# Fitting a minibinder to a FinO-like protein

The target is a fertility inhibition FinO-like protein from Chamaesiphon, possibly just one domain of it.

Target sequence: MIEAASQAKLFKKEITLKFDGSMPEAEPLPDKKVRVKLTDESGTVFSAILNAKSLRKAAATAAQLEHWIGAISGQLQKGADGWEIAIAGIQVFEQKIKPAKDEIQEAVEA

Starting design: SNRVRFDLRLIEPPEKPGEEPISLYFARSDSLSYEEFKKKFESKLSEEQIEIAFSLYKEIISN

Predicted structure:
């Protein structure tokens, strides 16, 4: 028997899906987990299982921010219906868009 | 509508424990040719590493 498995894994595949707009819909699962699916611009579906608490914390953070970017990251693997992200986590970051000084002045007048 | 992009991170084992691995990212919409891909990463990776990374990139974007 030839040992090839460790050499075939010269690279590990980690993926981060970045998204904005709205938090993904969550399918409830046992053991306080949820499944989320994100579809990129080309129609590729990525599925991840997250702790429900992590999704709630990300959603609460996003609700406090006017503009935000979400990120789901983990290990990319092939699943039955597309790509899966194993050992997945979620984070939310503030998105800096532009200086608000000029636009704040206009909003105050309204 | 959600704008979704992915960053594929190919991780070469670090030489020292605790060092950050080399990570490569790709926007799905980039549609890079091999020459464009190589040019983007040639300062970070050997040509052998670039060939492997491009093969993985192509597998993902074609699915």
């Amino acid at each position: 028997m030839i040992e090839a498995a460790s050499q075939a894994k010269l690279f590990k595949k980690e993926i981060t899906l970045k998204f904005d707009g709205s938090m993904p819909e969550a399918e409830p699962l046992p053991d306080k987990k949820v499944r989320v699916k994100l579809t990129d611009e080309s129609g590729t579906v990525f599925s991840a299982i997250l702790n429900a608490k992590s999704l709630r914390k990300a959603a609460a953070t996003a609700a406090q921010l006017e503009h935000w970017i979400g990120a789901i990251s983990g290990q990319l693997q092939k699943g039955a219906d597309g790509w899966e992200i194993a050992i997945a986590g979620i984070q939310v970051f503030e998105q800096k868009i532009k200086p608000a000084k000029d636009e704040i002045q206009e909003a105050v007048e309204a | 509508s959600n704008r979704v992009r992915f960053d594929l991170r190919l991780i070469e084992p670090p030489e020292k424990p605790g060092e950050e691995p080399i990570s490569l990212y790709f926007a799905r919409s980039d549609s890079l040719s091999y020459e464009e891909f190589k040019k983007k990463f040639e300062s970070k990776l050997s040509e052998e590493q670039i060939e492997i990374a491009f093969s993985l990139y192509k597998e993902i974007i074609s699915n």

The starting design is a 63-residue minibinder with both strands and helices, and it has no reliably defined position on the target. All structures here are predicted, and effects on binding are computed from them rather than measured. Each mutant is compared with the baseline, the best design up to that point. Residues belong to the binder unless identified as the target's.

## 1. Ser29Thr

Grafting Ser29Thr onto the baseline leaves its predicted grip essentially unchanged. The replacement adds a methyl group in a loop, and the binder still has no settled position.

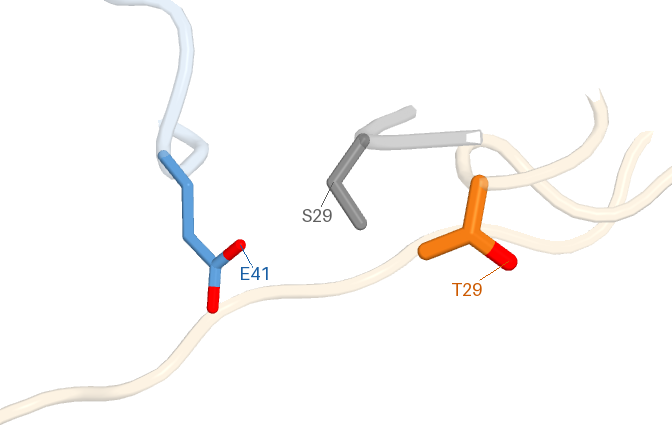
Ser29Thr near target Glu41, with the old side chain gray, the new one orange and target residues blue. Dashes in these pictures mark polar contacts in a single prediction; the text counts only contacts that most of the models share.

## 2. Phe6Leu and Asn63Tyr

The Phe6Leu, Asn63Tyr mutant shows much the same computed binding. One replacement removes a ring from the first strand and the other adds one at the C-terminus. Neither design docks convincingly, so we learn little about either position.

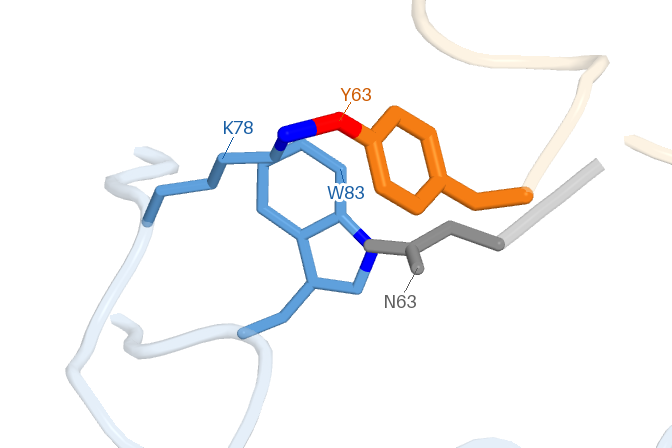
Asn63Tyr with target Lys78 and Trp83.

## 3. Arg3His and Arg28Tyr

The Arg3His, Arg28Tyr mutant is predicted to bind about as well. Both loop residues now reach target Glu41, His3 through a hydrogen bond and Tyr28 only glancingly, but that brings no clear advantage. The starting design stays the baseline.

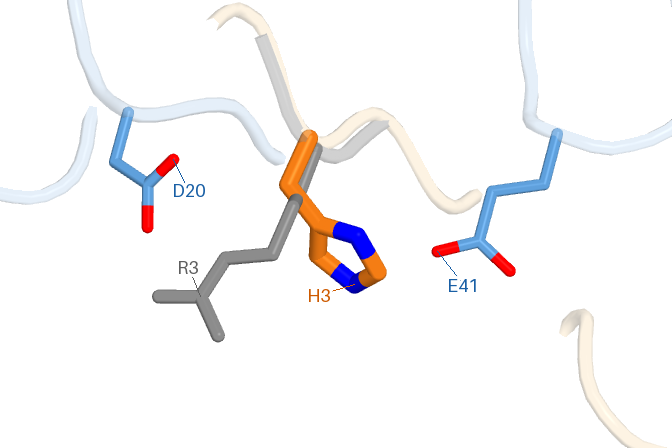
Arg3His with target Asp20 and Glu41.

## 4. Arg3Pro and Val4Ala

With Arg3Pro and Val4Ala installed, the design is predicted to be a far superior binder. It now has a defined seat: Pro3 rests against target Asp40 and Glu41, while Ala4, in the first strand, hydrogen bonds backbone to backbone with target Thr39 and Glu41.

Proline may restrain the approach to the strand, and the smaller alanine may let the backbones meet, though their contributions cannot be separated. This mutant becomes the baseline.

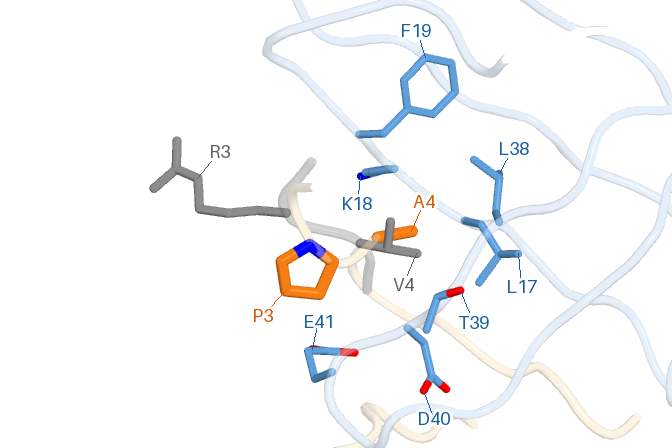
Arg3Pro and Val4Ala amid target residues including Thr39, Asp40 and Glu41.

## 5. Leu8Ser and Ala53Leu

If Leu8Ser and Ala53Leu are engineered in, the target is expected to find a far looser partner. Leu8, in the first strand, only brushes target Glu14 and Leu76, while Ala53, in the second helix, lies against target Phe11. The mutant loses its defined placement. Serine may weaken the binder's own hydrophobic packing, or leucine may crowd the target's ring.

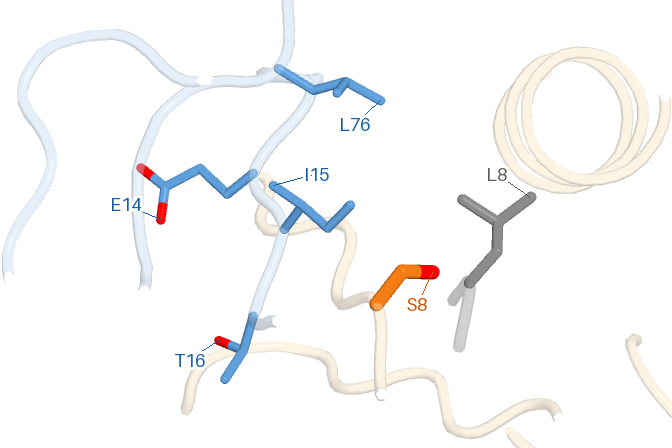
Leu8Ser with target Glu14, Ile15, Thr16 and Leu76.

## 6. Phe6Ile

Phe6Ile greatly loosens the modelled grip. Phe6 nestles against target Ile15, Leu17 and Phe46, and a backbone hydrogen bond links it to target Glu41. Isoleucine keeps those hydrophobic neighbours and touches target Asp40, but loses the bond. Ala4 also loses its backbone bond to target Glu41, and Arg28 its packing against target Ser42.

I infer that the flat ring seats this region in a way a β-branched side chain cannot.

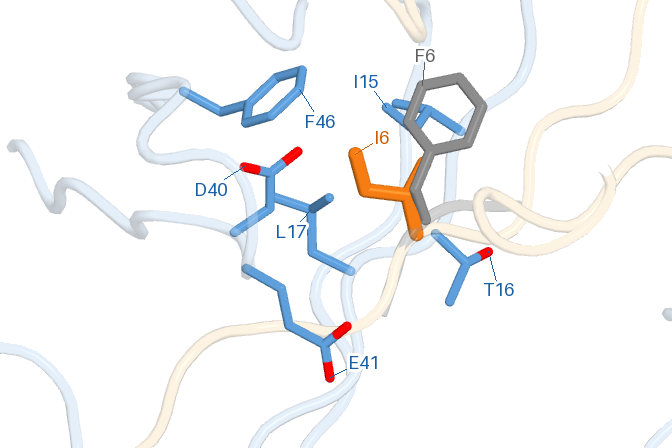
Phe6Ile with target residues including Ile15, Leu17, Glu41 and Phe46.

## 7. Phe6Ile and Glu59Asp

The Phe6Ile, Glu59Asp mutant shows sharply reduced binding in the model. The losses around Ile6 recur. In the second helix, Glu59 forms a salt bridge with target Lys78 and leans on target Trp83, whereas the shorter aspartate loses the bridge and just grazes the ring. Ile60 leaves target Lys13, and Arg28 gains a hydrogen bond to target Thr44.

Since Phe6Ile is already so costly, the effect of Asp59 is uncertain.

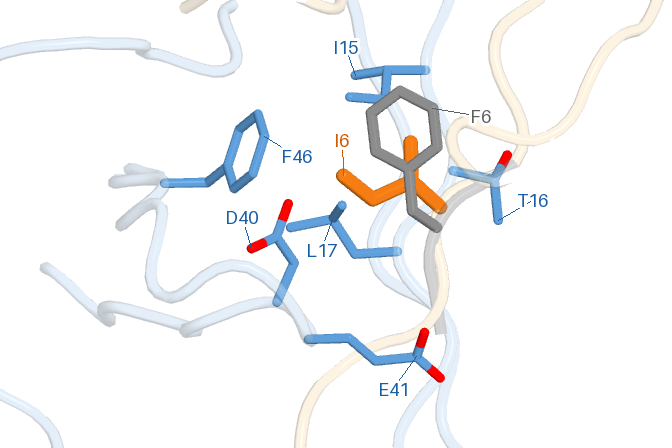
Phe6Ile in the double mutant, with target residues including Ile15, Leu17 and Phe46.

## 8. Arg28Pro

The Arg28Pro mutant is predicted to bind far worse. From its loop, Arg28 makes a salt bridge with target Asp40 and lies along target Glu41 and Ser42. With proline, the binder no longer docks reliably. A long cation suits this acidic patch, and proline probably both removes that attraction and distorts the loop.

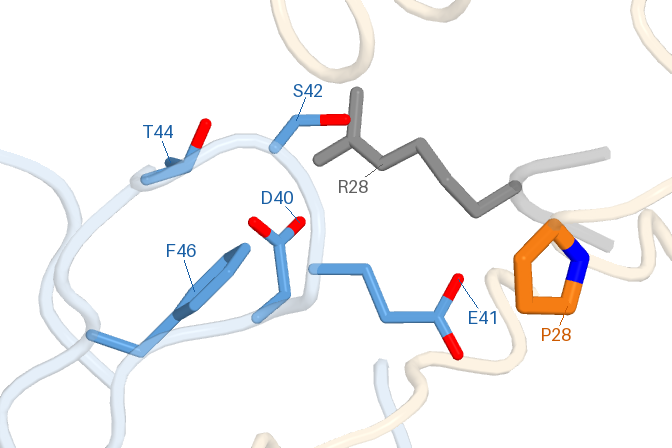
Arg28Pro with target residues including Asp40, Glu41 and Ser42.

## 9. Arg5Met and Glu12Asp

With Arg5Met and Glu12Asp installed, the computed result is an inferior binder. Both first-strand positions keep their contacts, Met5 pairing with the backbone of target Lys18 and Asp12 touching target Phe11. Elsewhere, Leu24 closes on target Phe11, Arg28 trades packing for a hydrogen bond at target Ser42, and Ile60 leaves target Lys13. These shifts do not clearly explain the decline.

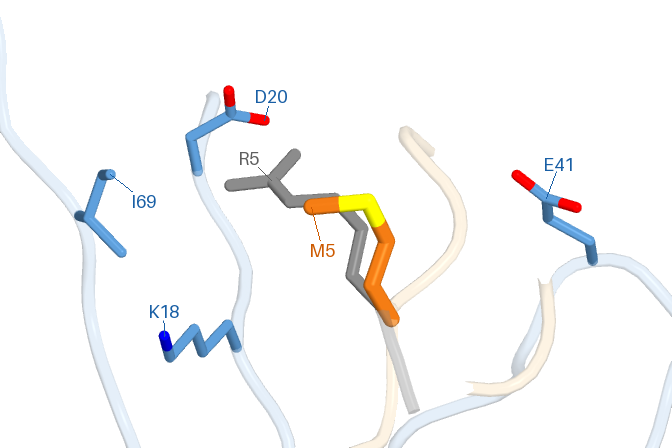
Arg5Met with target Lys18, Asp20, Glu41 and Ile69.

## 10. Phe6Tyr and Leu10Phe

Given Phe6Tyr and Leu10Phe, the target is expected to find a much looser partner. Phe6 occupies its hydrophobic patch and Leu10 contacts target Phe11 and Lys13, but the mutant has no dependable placement. The tyrosine hydroxyl may be unwelcome among nonpolar groups, or Phe10 may be too bulky.

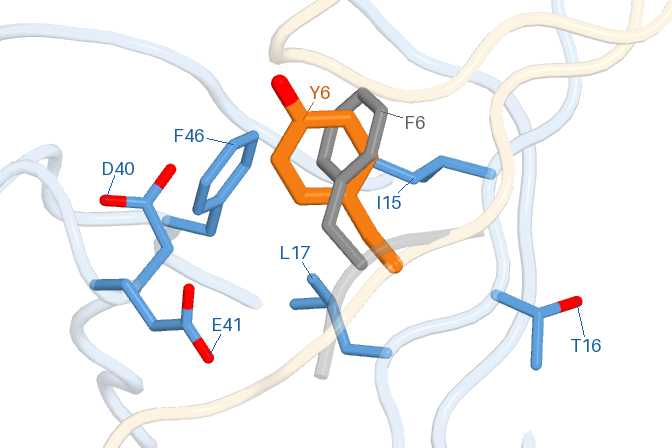
Phe6Tyr with target residues including Ile15, Leu17 and Phe46.

## 11. Glu12Arg

Grafting on Glu12Arg improves the predicted grip. Both side chains lie against target Phe11, but arginine offers a longer chain and a cation, either of which could suit an aromatic ring better than a carboxylate does. That is an inference, as its partner is unchanged. Arg28 also gains a hydrogen bond to target Ser42, though the weaker ninth mutant has that too. Arg12 joins the baseline.

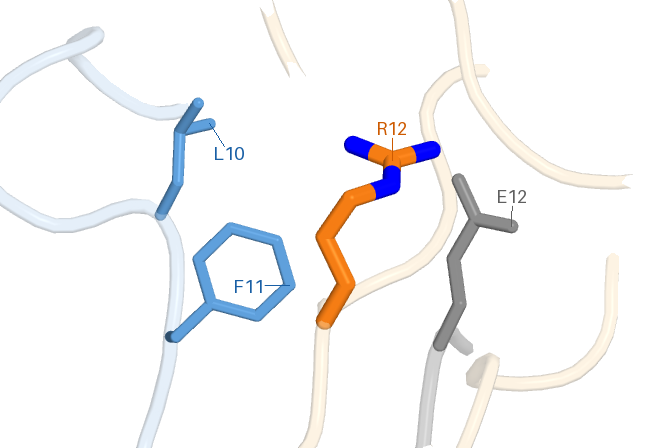
Glu12Arg with target Leu10 and Phe11.

## 12. Leu24Met and Ser33Thr

The Leu24Met, Ser33Thr mutant shows improved computed binding. In the second strand, Leu24 only skims target Phe11, whereas the longer, flexible methionine settles against it. Neither serine nor threonine at loop position 33 makes lasting contact. Ile11 gains packing against target Lys12, while Asp7 loses a salt bridge to target Lys18.

Met24 is the likelier contributor, although it is not tested alone. Both replacements are carried forward.

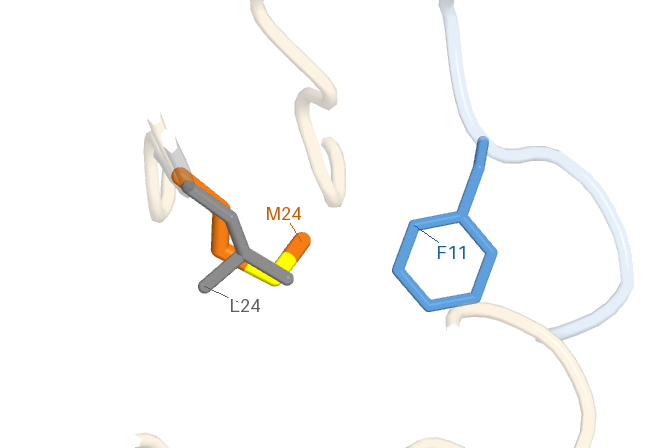
Leu24Met with target Phe11.

## 13. Glu48Lys and Gln49Glu

The Glu48Lys, Gln49Glu mutant is predicted to bind about as well. Both sit in the second helix. Lys48 brushes target Gln7, which Glu48 does not reach, and Glu49 adds a faint contact with target Leu10 to the existing one with target Phe11. Arg12 also meets target Leu10. These contacts seem too peripheral to matter, and the baseline stays.

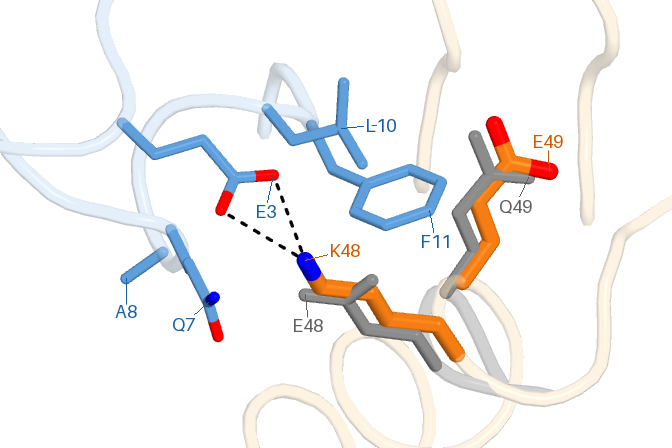
Glu48Lys and Gln49Glu with target residues including Gln7, Leu10 and Phe11.

## 14. Glu48Lys

With only Glu48Lys installed, the model gives an equivalent binder. Neither side chain holds a contact with the target, which probably explains why reversing the charge matters so little.

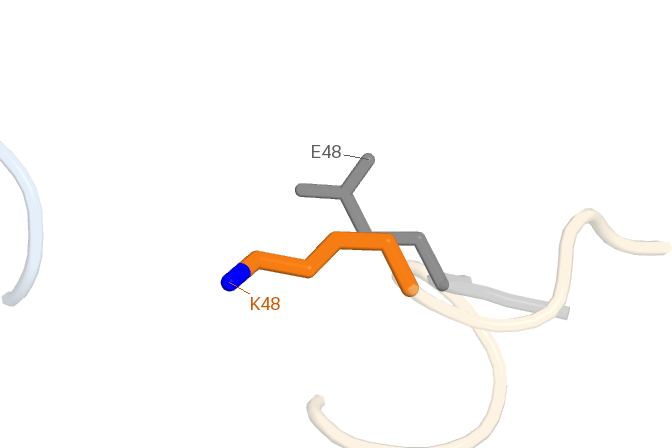
Glu48Lys, with no target residue close enough to be drawn.

## 15. Arg5Ser and Ile60Val

If Arg5Ser and Ile60Val go in, the target is expected to find a far looser partner. Ser5 keeps the backbone pairing with target Lys18 but loses the packing arginine makes against it. In the second helix, Val60 retains target Leu76 and Trp83 but falls short of target Lys13.

Target Glu41 also loses its hydrogen bond with Phe6 and its packing with Arg28, and a new hydrogen bond from Asn2 to target Asp20 does not compensate.

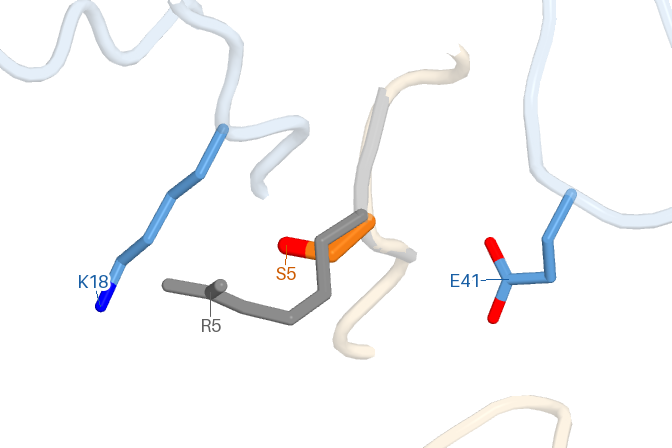
Arg5Ser in the mutant also carrying Ile60Val, with target Lys18 and Glu41.

## 16. Arg5Ser

Arg5Ser alone loosens the modelled grip. Again the backbone pairing with target Lys18 survives and the packing goes. Methionine also accompanied a decline here, so arginine's charge, near target Glu41, may matter as well as its length. The loss is smaller than in the previous mutant, suggesting that Val60 adds a cost of its own.

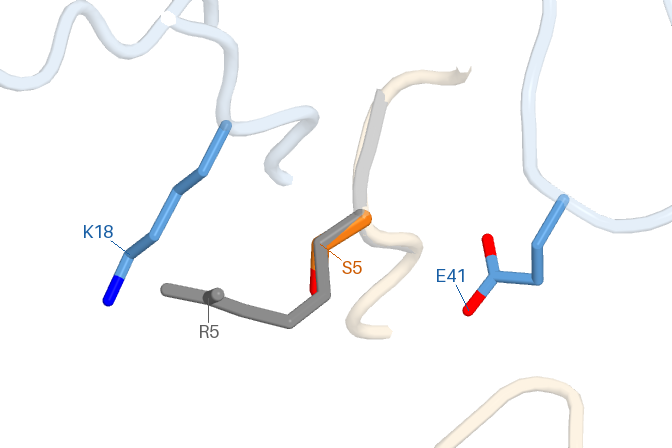
Arg5Ser alone, with target Lys18 and Glu41.

## 17. Arg5Ser and Pro14Ala

The Arg5Ser, Pro14Ala mutant shows reduced predicted binding. Ser5 behaves as before, and loop position 14 stays clear of the target with either residue. Asn2, Ala4 and Pro13 gain contacts with target Asp20, Leu17 and Leu10 respectively, while Phe6 leaves target Asp40. Arg5Ser seems enough to account for the decline.

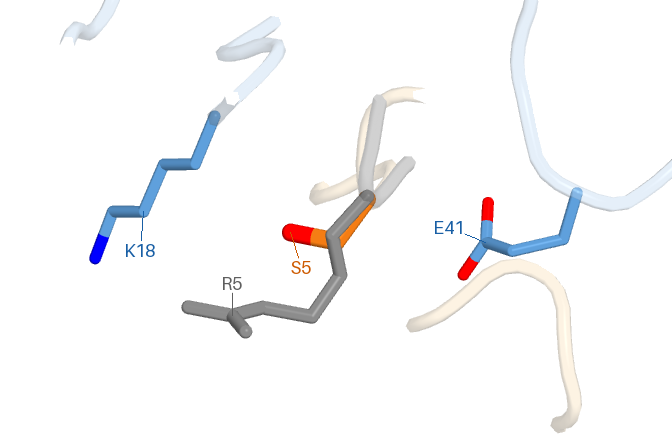
Arg5Ser in the mutant also carrying Pro14Ala, with target Lys18 and Glu41.

## 18. Arg9Tyr

The Arg9Tyr mutant is predicted to bind worse. Arg9, in the first strand, pairs with the backbone of target Glu14, lies along that residue and forms a salt bridge with it. Tyrosine keeps only the backbone pairing, so lost charge complementarity is a likely cause. Phe6 also parts from target Asp40, and Ile11 stops packing against target Lys12.

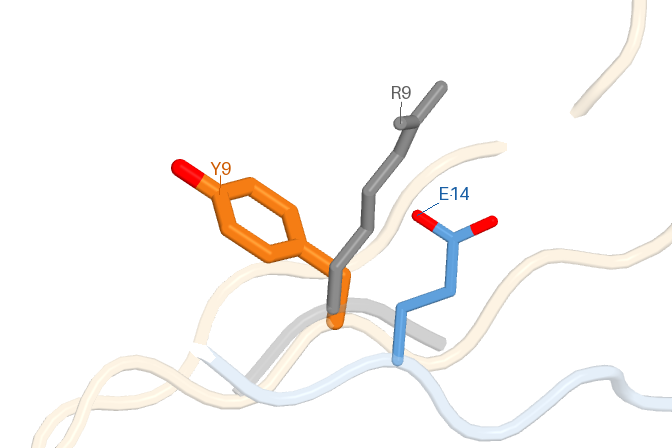
Arg9Tyr with target Glu14.

## 19. Leu8Ala and Gln49Ala

With Leu8Ala and Gln49Ala installed, the design is computed to be a markedly inferior binder. Direct contacts remain faint: position 8 still grazes target Glu14 and exchanges target Leu76 for target Ile15, while position 49 still skims target Phe11. However, Phe6 loses target Asp40 and its bond to target Glu41, and Ile11 loses its packing against target Lys12. Glu48 and Ile52 newly meet target Gln7 and Ala8 respectively.

Both mutants that shrink Leu8 fare badly, hinting that it supports the strand, but each carries another replacement.

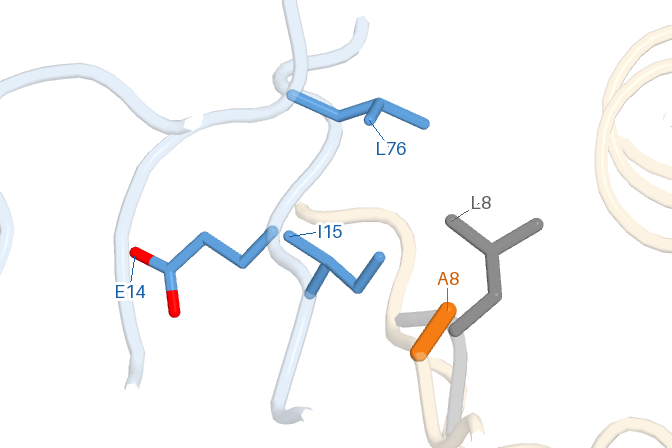
Leu8Ala with target Glu14, Ile15 and Leu76.

## What this target wants from a binder

The best design is the twelfth mutant, carrying Arg3Pro, Val4Ala, Glu12Arg, Leu24Met and Ser33Thr. It has a confidently modelled interface and is predicted to bind far better than the start.

Final design: SNPARFDLRLIRPPEKPGEEPISMYFARSDSLTYEEFKKKFESKLSEEQIEIAFSLYKEIISN

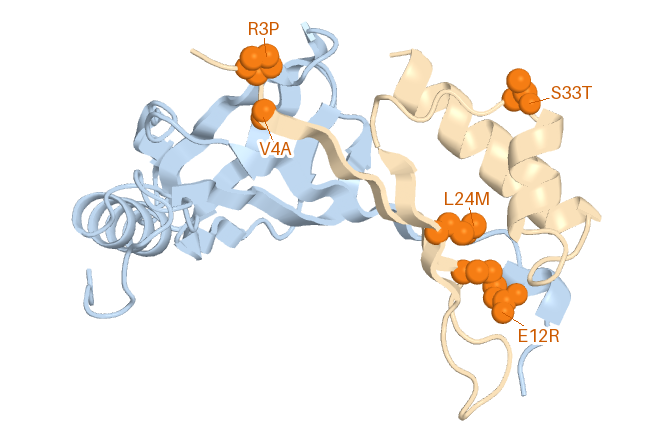
The final complex, with the target pale blue, the binder pale orange and side chains that differ from the start as orange spheres.

The predictions favor a binder strand running antiparallel to the target's, with Arg5, Asp7, Arg9 and Ile11 pairing through their backbones with target Lys18, Thr16, Glu14 and Lys12 respectively. The Pro3 and Ala4 combination seats its beginning against target residues 39 to 41.

They also favor well-fitted nonpolar contacts. Phenylalanine at position 6 suits target Ile15, Leu17 and Phe46, and isoleucine at 60 spans target Lys13, Leu76 and Trp83. Target Phe11 is enclosed by the long side chains of Arg12 and Met24, together with Ile52, Ala53 and Leu56. Arginine is preferred at 9 and 28, opposite target Glu14 and Asp40, and also at 5.

The replacements to avoid, on these predictions, are isoleucine at 6, proline at 28, serine at 5 and tyrosine at 9. Shrinking Leu8 or Ile60 and enlarging Leu10 or Ala53 look risky, as does tyrosine at 6, though that evidence comes only from double mutants. Position 48 appears to tolerate either charge.